Changing a nanobody at the helix and strand of an Sm domain

The surface covered by the binder comprised a short helix near the target's amino terminus, a strand near its carboxyl terminus, and neighbouring strand and loop residues. The target was an Sm domain-containing protein from the TACK group of archaea, and the binder was a nanobody. All structures and outcomes here were computed by a model and remain unverified by experiment.

Target sequence: MPSEPLKLLFRSVNKTIIVKLKDGSEYMGRLIKCDPTMNLTMTDTQELNNNGDIKTKFGKVLIRGNNILYIKTDL

Starting nanobody: QVQLVESGGGLVQAGGSLRLSCAASGSISNNNVMGWYRQAPGKQRELVAAISNGGETEYADSVKGRFTISRDNAKNTVYLQMNSLKPGDTAVYYCNLFDFIRGTLFIYWGQGTQVTVSS

A model of the two together, with the target as the first chain:
């Protein structure tokens, strides 16, 4: 398991993160778990629009690691 | 913004060797990890090896002693030397970059290169 950047993600479990996907969509929610291939389970998850406003609420979401462009952990 | 281009895959007999290369285009920070993942048909993608900008390495148990990861930071290029290949090493190998910039973890994947090990 790569150590330094993935340690940042693992330290973010139970914290709110923002995830940008390759399709341009952006989600904000609490990280429940992640794995070494960057599959994420999030709760209290909201899709954000381009202005950062809440577009849609989803609750619990699984995000596949291969779809992730970036993760903001320092909100 | 960053693109990863893999090369070096192919068909090889068991016991043989291959060397994979992956070049990153664009600027990356000093706090990054480059690496290789693989995915065999019907299986989930798994970590093979990773190397930090400072040279720290990590390997999957299944490849320790047979595979060596290295990097050339001047060329932003990571290499995977694969020796003593086994049919179980057959997979698509993906180059990967984790780049940490000011609280954001950027994640990049290459398109993949096929490695096939015949018995």
């Amino acid at each position: 398991m790569p150590s330094e950047p993935l340690k940042l993600l693992f330290r973010s479990v139970n914290k709110t993160i923002i995830v940008k996907l390759k399709d341009g969509s952006e989600y904000m929610g609490r990280l429940i778990k992640c794995d070494p291939t960057m599959n994420l389970t999030m709760t209290d998850t909201q899709e954000l629009n381009n202005n950062g406003d809440i577009k849609t609420k989803f609750g619990k979401v699984l995000i596949r690691g291969n779809n992730i462009l970036y993760i903001k952990t320092d909100l | 913004q960053v693109q990863l281009v893999e090369s070096g895959g192919g068909l090889v007999q068991a016991g043989g060797s291959l060397r994979l290369s992956c070049a990153a285009s664009g600027s990356i920070s000093n706090n990054n990890v480059m690496g290789w993942y693989r995915q065999a048909p019907g299986k989930q993608r798994e970590l093979v090896a990773a190397i930090s900008n400072g040279g720290e390495t990590e390997y999957a148990d299944s490849v320790k002693g047979r595979f060596t990861i290295s990097r050339d930071n001047a060329k932003n290029t990571v290499y995977l030397q694969m020796n003593s290949l086994k049919p179980g090493d057959t997979a698509v190998y993906y180059c990967n970059l984790f780049d940490f910039i000011r609280g954001t973890l950027f994640i990049y994947w290459g398109q993949g290169t096929q490695v096939t090990v015949s018995s």

Residues were numbered sequentially along each chain, without an antibody numbering scheme. Each mutant was made from the best nanobody so far, called the parent sequence, and compared with it.

The first change, Glu56Arg, replaced a residue in the binder's CDR2 loop that lay near the like charge of target Glu4. The mutant drew about level in the prediction and was not kept. Arginine formed a salt bridge with Glu4 but also approached the target's positive Lys7, so one repulsion may have replaced another.

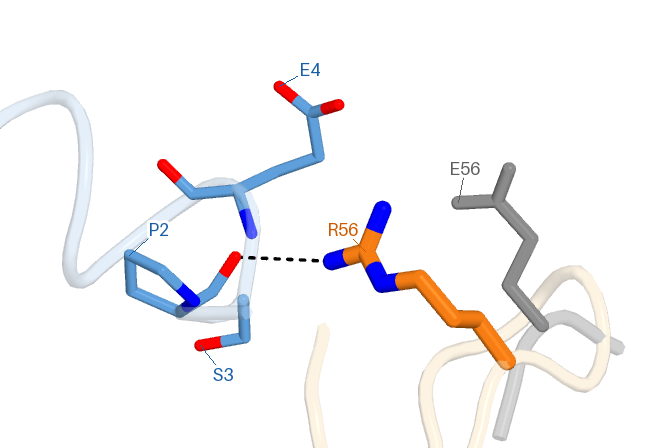
Glu56Arg near target Pro2, Ser3 and Glu4, with the old side chain gray, the new one orange and the target's residues blue. Dashes in these pictures mark polar contacts in a single prediction; only those that persist from model to model count as bonds in the text.

Phe106Leu altered a residue in the CDR3 loop that rested against Tyr70 of the target strand. This was a far poorer predicted binder, which the model could not place reliably. Leucine, though hydrophobic, probably could not replace the flat ring against the tyrosine.

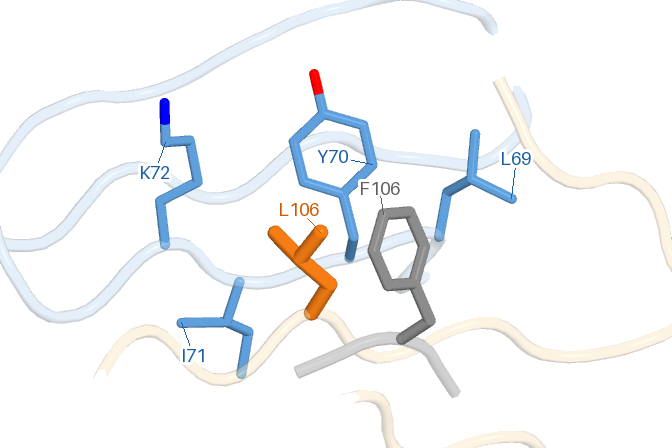
Phe106Leu beside target Leu69, Tyr70, Ile71 and Lys72.

Glu58Leu, Phe106His and Ile107Gln came together. Glu58 in CDR2 had touched target Met1, Phe106 had met Tyr70, and Ile107 in CDR3 had nestled against Met38, Ile68 and Ile71 while its backbone bonded to Leu69. The mutant came out behind in the prediction. Leu58 reached target Pro2, His106 only grazed Leu69 and Tyr70, and binder Trp109 met target Asn66. Gln107 kept the backbone bond but traded hydrophobic packing for hydrogen bonds to the backbone of Gly65 and Ile68. Lost packing was a plausible cause, although no single change could be blamed.

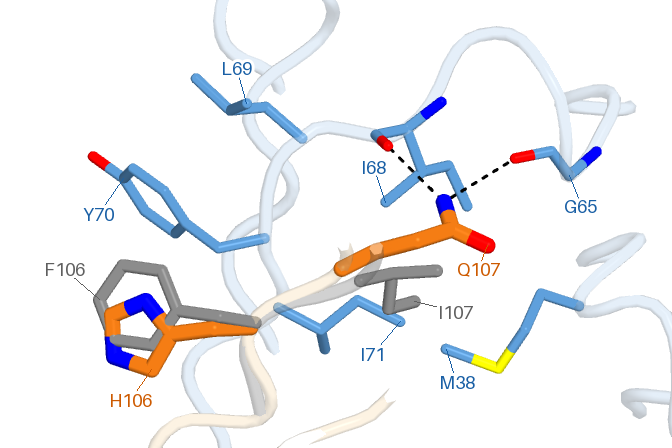
Ile107Gln and Phe106His with target Met38, Gly65 and Ile68 through Ile71.

Phe100Gly removed a CDR3 ring that lay on Leu8 of the target helix. Predicted binding was essentially unchanged, and the parent sequence stayed. Glycine merely brushed target Pro5, and binder Phe98 lost its contact there, but binder Asn31 and Glu56 settled against Pro5 and Pro2, respectively, perhaps compensating.

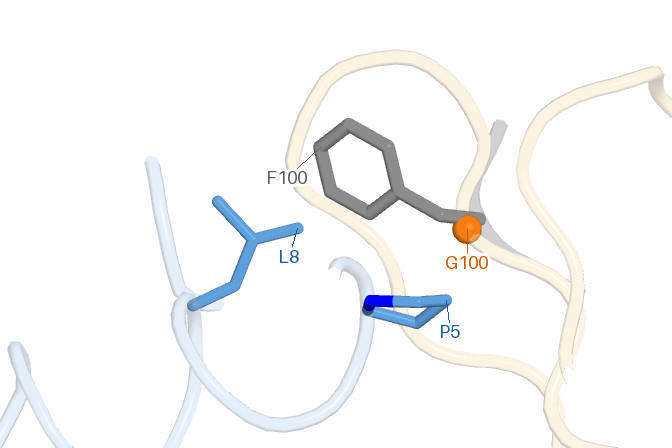
Phe100Gly near target Pro5 and Leu8.

Phe106Val again replaced the binder's partner for target Tyr70. It fell far behind in the prediction, with no dependable bound structure. The short, branched valine presumably covered too little of the tyrosine.

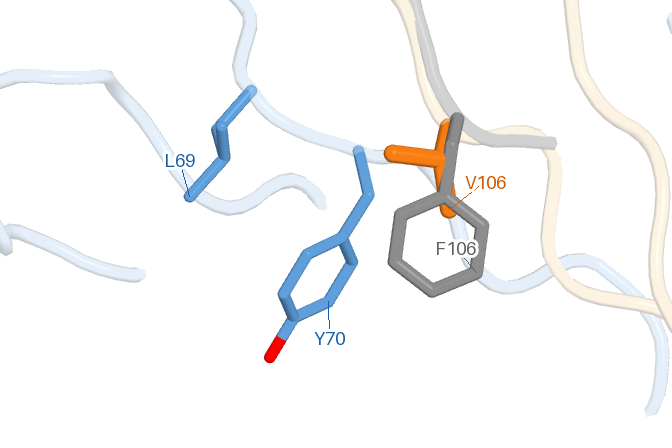
Phe106Val beside target Leu69 and Tyr70.

The next mutant combined Glu56Asp, near target Glu4, with Gly103Asp and Leu105Met in CDR3. Gly103 had hydrogen-bonded through its backbone to target Thr73, while Leu105 had touched Pro5 and paired its backbone with Ile71. The result was a poorer predicted binder of uncertain placement. Disturbed pairing along the strand was one possibility, but the three effects could not be separated.

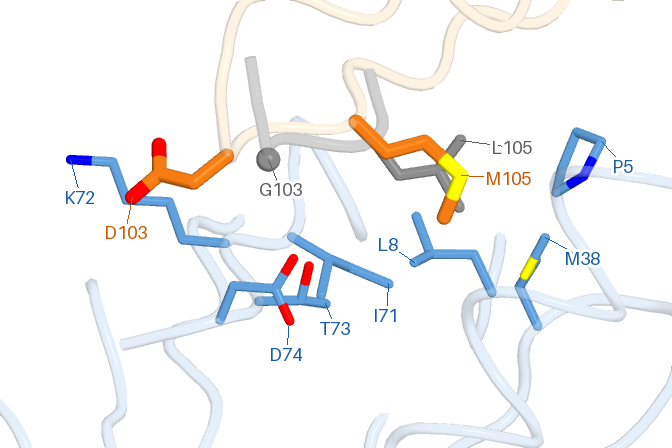
Leu105Met and Gly103Asp near target Pro5, Met38, Ile71, Thr73 and Asp74.

Ile107Tyr put a large ring where isoleucine had fitted against target Met38, Ile68 and Ile71. The mutant came out far behind in the prediction. No convincing complex emerged, probably because this hydrophobic patch suited a more compact side chain without a polar tip.

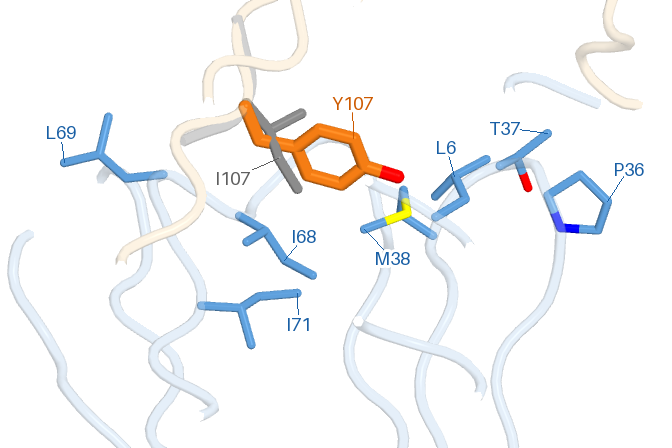
Ile107Tyr laid onto the earlier design's pose, near target Met38, Ile68, Leu69 and Ile71.

Glu56Phe exchanged the negative charge near target Glu4 for an aromatic ring. It gave a much poorer predicted binder with no settled position. A hydrophobic ring may have been ill suited to these charged surroundings, although the contacts did not explain so large a loss.

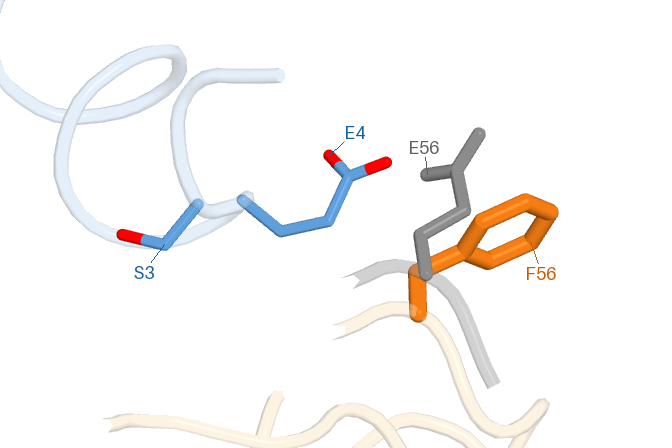
Glu56Phe near target Ser3 and Glu4.

Val33Ala shortened a CDR1 side chain that pressed on target Pro5. This mutant came out ahead in the prediction and became the parent sequence. Alanine still touched Pro5, so the contacts offered no clear explanation; the smaller group may have let the helix sit more comfortably.

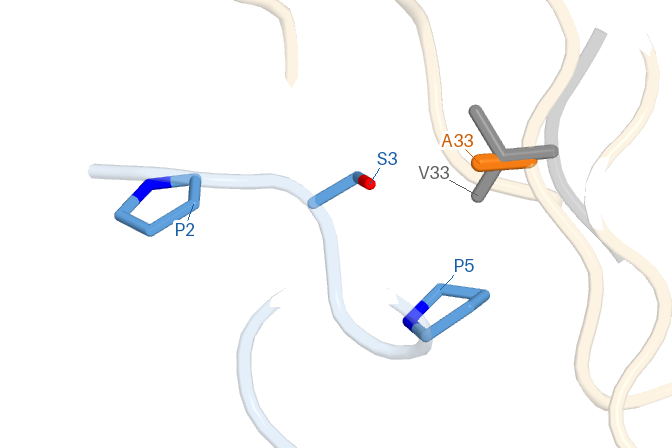
Val33Ala near target Pro2, Ser3 and Pro5.

Phe98Ala, Phe106Met and Ile107Phe were then combined in CDR3. Phe98 had lain against target Pro5, Leu6 and Met38, Phe106 against Tyr70, and Ile107 against Met38 and Ile68. The mutant was a far poorer predicted binder, lacking a trustworthy bound structure. The changes at 106 and 107 resembled earlier unfavorable ones, but the share of each change was unknown.

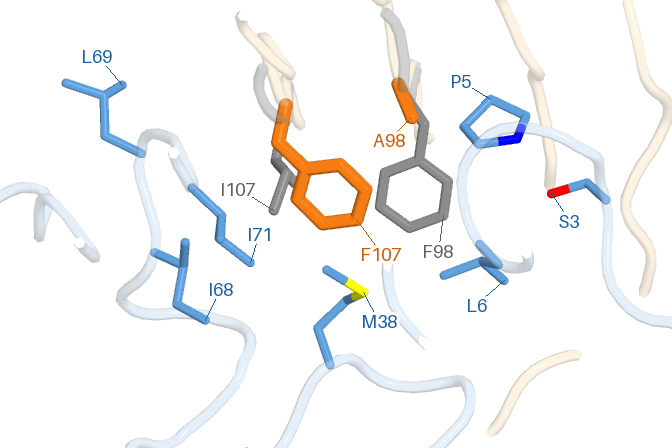
Ile107Phe and Phe98Ala laid onto the earlier design's pose, near target Pro5, Leu6, Met38 and Ile68.

Another mutant carried Asn31Asp, Gly103Ala and Ile107Arg. Asn31 in CDR1 had skimmed target Glu4, Pro5 and Leu8, Gly103 had bonded to Thr73, and Ile107 had covered Met38 and Ile68. The prediction put it far behind and left its position unresolved. A charge on the hydrophobic patch could have been costly, as could either accompanying change.

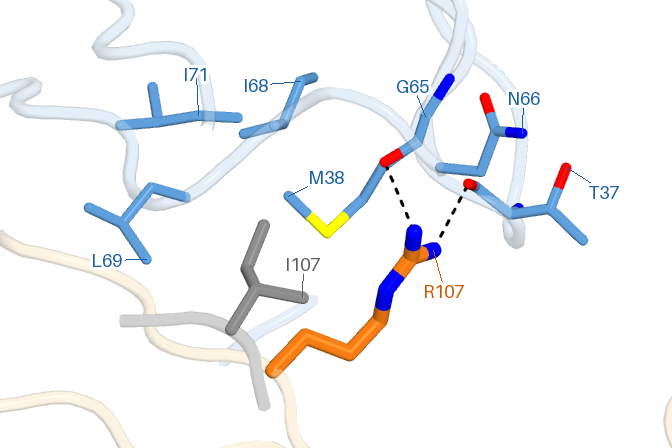
Ile107Arg near target Thr37, Met38, Ile68, Leu69 and Ile71.

Gly103Thr, Leu105Gln and Phe106Tyr changed residues that met target Thr73, Ile71 and Tyr70, respectively. Together they made a much poorer predicted binder, which could not be placed with confidence. The strand pairing may have suffered, but the combination did not reveal whether tyrosine alone would be tolerated at 106.

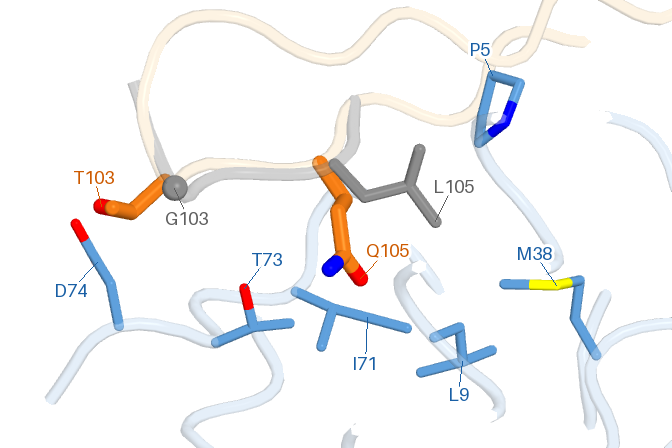
Leu105Gln and Gly103Thr laid onto the earlier design's pose, near target Pro5, Leu9, Ile71 and Thr73.

Gly103Leu by itself added a side chain where the binder's backbone bonded to target Thr73. It came out far behind in the prediction, without a reliable complex. Glycine permits close approaches and backbone angles that other residues resist, and the loop probably needed that freedom.

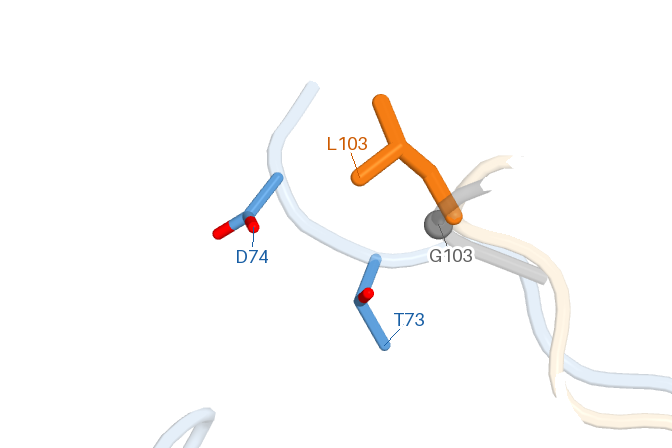
Gly103Leu beside target Thr73 and Asp74.

Thr104Ala trimmed a CDR3 residue that lay against target Tyr70 and Lys72. A far poorer predicted binder resulted, its placement doubtful. Threonine's branched side chain favors an extended backbone, so both packing and strand shape may have been lost.

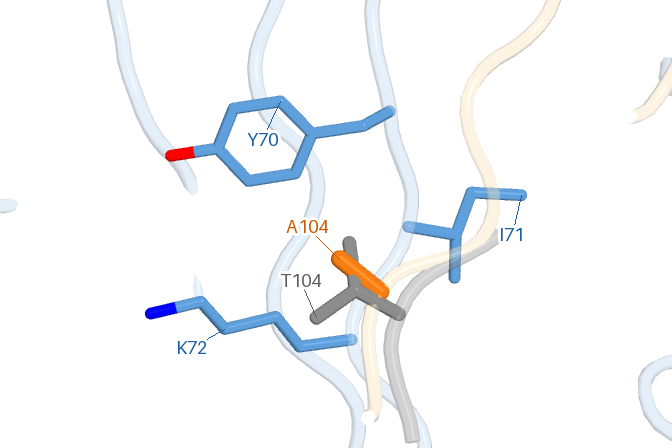
Thr104Ala beside target Tyr70, Ile71 and Lys72.

Leu105Ser altered the residue whose backbone paired with target Ile71. The mutant trailed far behind in the prediction and found no convincing fit. Serine could in principle make the same backbone bond, which suggested that leucine's hydrophobic bulk helped hold the segment in place.

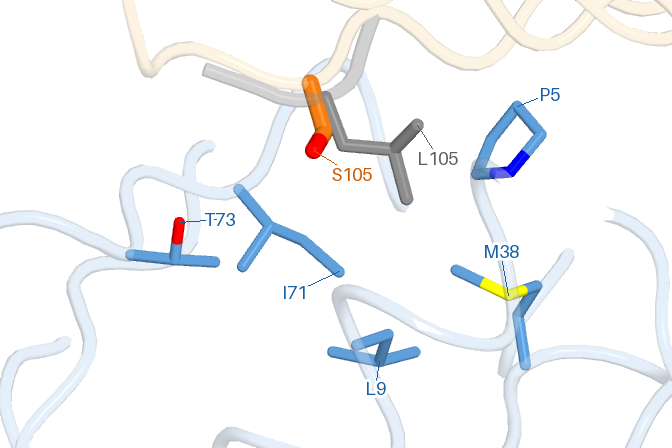
Leu105Ser laid onto the earlier design's pose, near target Pro5, Leu9, Met38 and Ile71.

Glu56Asp, Glu58Gln and Phe98Ser were made together. In this parent sequence, Glu56 formed a salt bridge with target Lys7, Glu58 touched Met1, and Phe98 contacted Pro5, Leu6 and Met38. The mutant was about as good a predicted binder and was not adopted. Asp56 and Gln58 only brushed the target's amino terminus, and Ser98 retained just Pro5. Binder Leu105 gained packing on Pro5 and Ile71, and Trp109 on Asn66, possibly offsetting the losses.

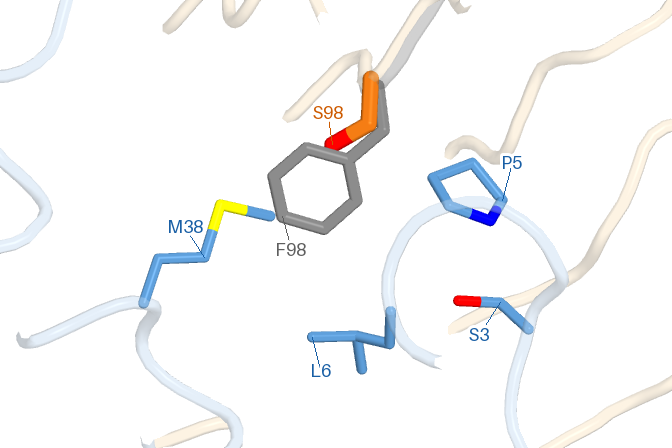
Phe98Ser near target Ser3, Pro5, Leu6 and Met38.

Phe98Leu placed an aliphatic side chain where the ring had met target Pro5, Leu6 and Met38. This was a far better predicted binder, and it became the parent sequence. Leucine kept all three partners, and Trp109 of the binder framework now reached Met38. The ring had probably been bulkier than ideal, whereas leucine allowed a closer fit without the packing that serine gave up.

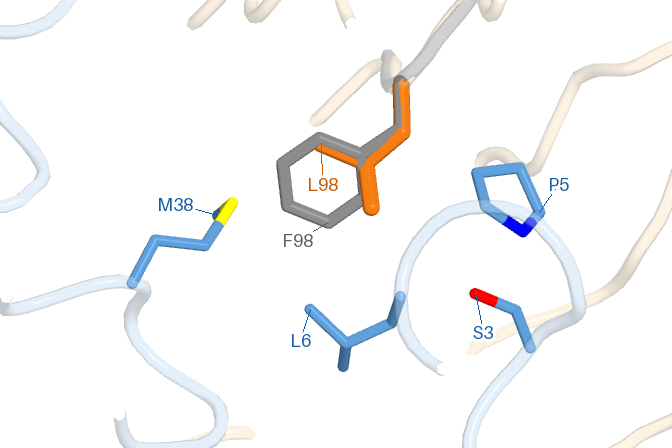
Phe98Leu near target Ser3, Pro5, Leu6 and Met38.

Asn31Phe, Glu56Arg and Phe100Tyr were introduced into that sequence. Asn31 had grazed target Glu4 and Pro5, Glu56 now had no lasting contact, and Phe100 lay on Leu8. The mutant came out ahead in the prediction, and all three changes were kept. Phe31 spread across Glu4, Pro5 and Leu8, Arg56 formed a salt bridge with Glu4, and Tyr100 held Leu8 while hydrogen-bonding to Thr73. Fuller coverage of the helix probably helped, but no one change could be credited, and Glu56Arg alone had earlier made little difference.

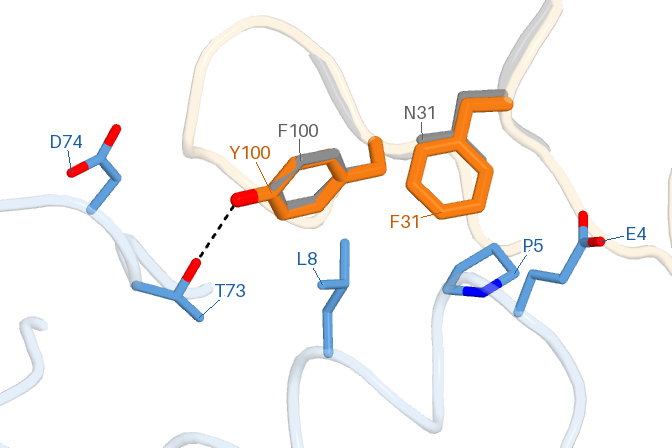
Phe100Tyr and Asn31Phe near target Glu4, Pro5, Leu8, Thr73 and Asp74.

The best design thus carried Asn31Phe, Val33Ala, Glu56Arg, Phe98Leu and Phe100Tyr. It was a far better predicted binder than the starting nanobody, with a confidently modelled interface.

Final nanobody: QVQLVESGGGLVQAGGSLRLSCAASGSISNFNAMGWYRQAPGKQRELVAAISNGGRTEYADSVKGRFTISRDNAKNTVYLQMNSLKPGDTAVYYCNLLDYIRGTLFIYWGQGTQVTVSS

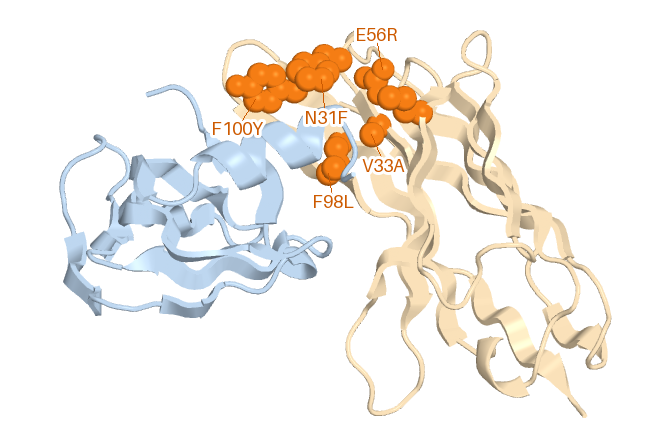
The whole final complex, with the target pale blue, the binder pale orange and side chains that differ from the start as orange spheres.

For this target, the predictions favored a CDR3 whose backbone paired with target Leu69, Ile71 and Thr73. Along it, the binder did best with glycine at 103, threonine at 104 and phenylalanine at 106 against target Tyr70, hydrophobic leucine at 105, and compact isoleucine at 107 against Met38, Ile68 and Ile71. Every mutant that altered this stretch came out behind.

Facing the target helix, the predictions favored modest hydrophobic side chains near Pro5: alanine at binder position 33 and leucine at 98. Phe31, Arg56 and Tyr100 were favored as a group, adding coverage of target Leu8 and polar bonds to Glu4 and Thr73. The changes to avoid, by these predictions, were a bulky side chain at 103, small ones at 104 or 105, an aliphatic residue at 106, phenylalanine at 56, and rings or, less certainly, polar groups at 107.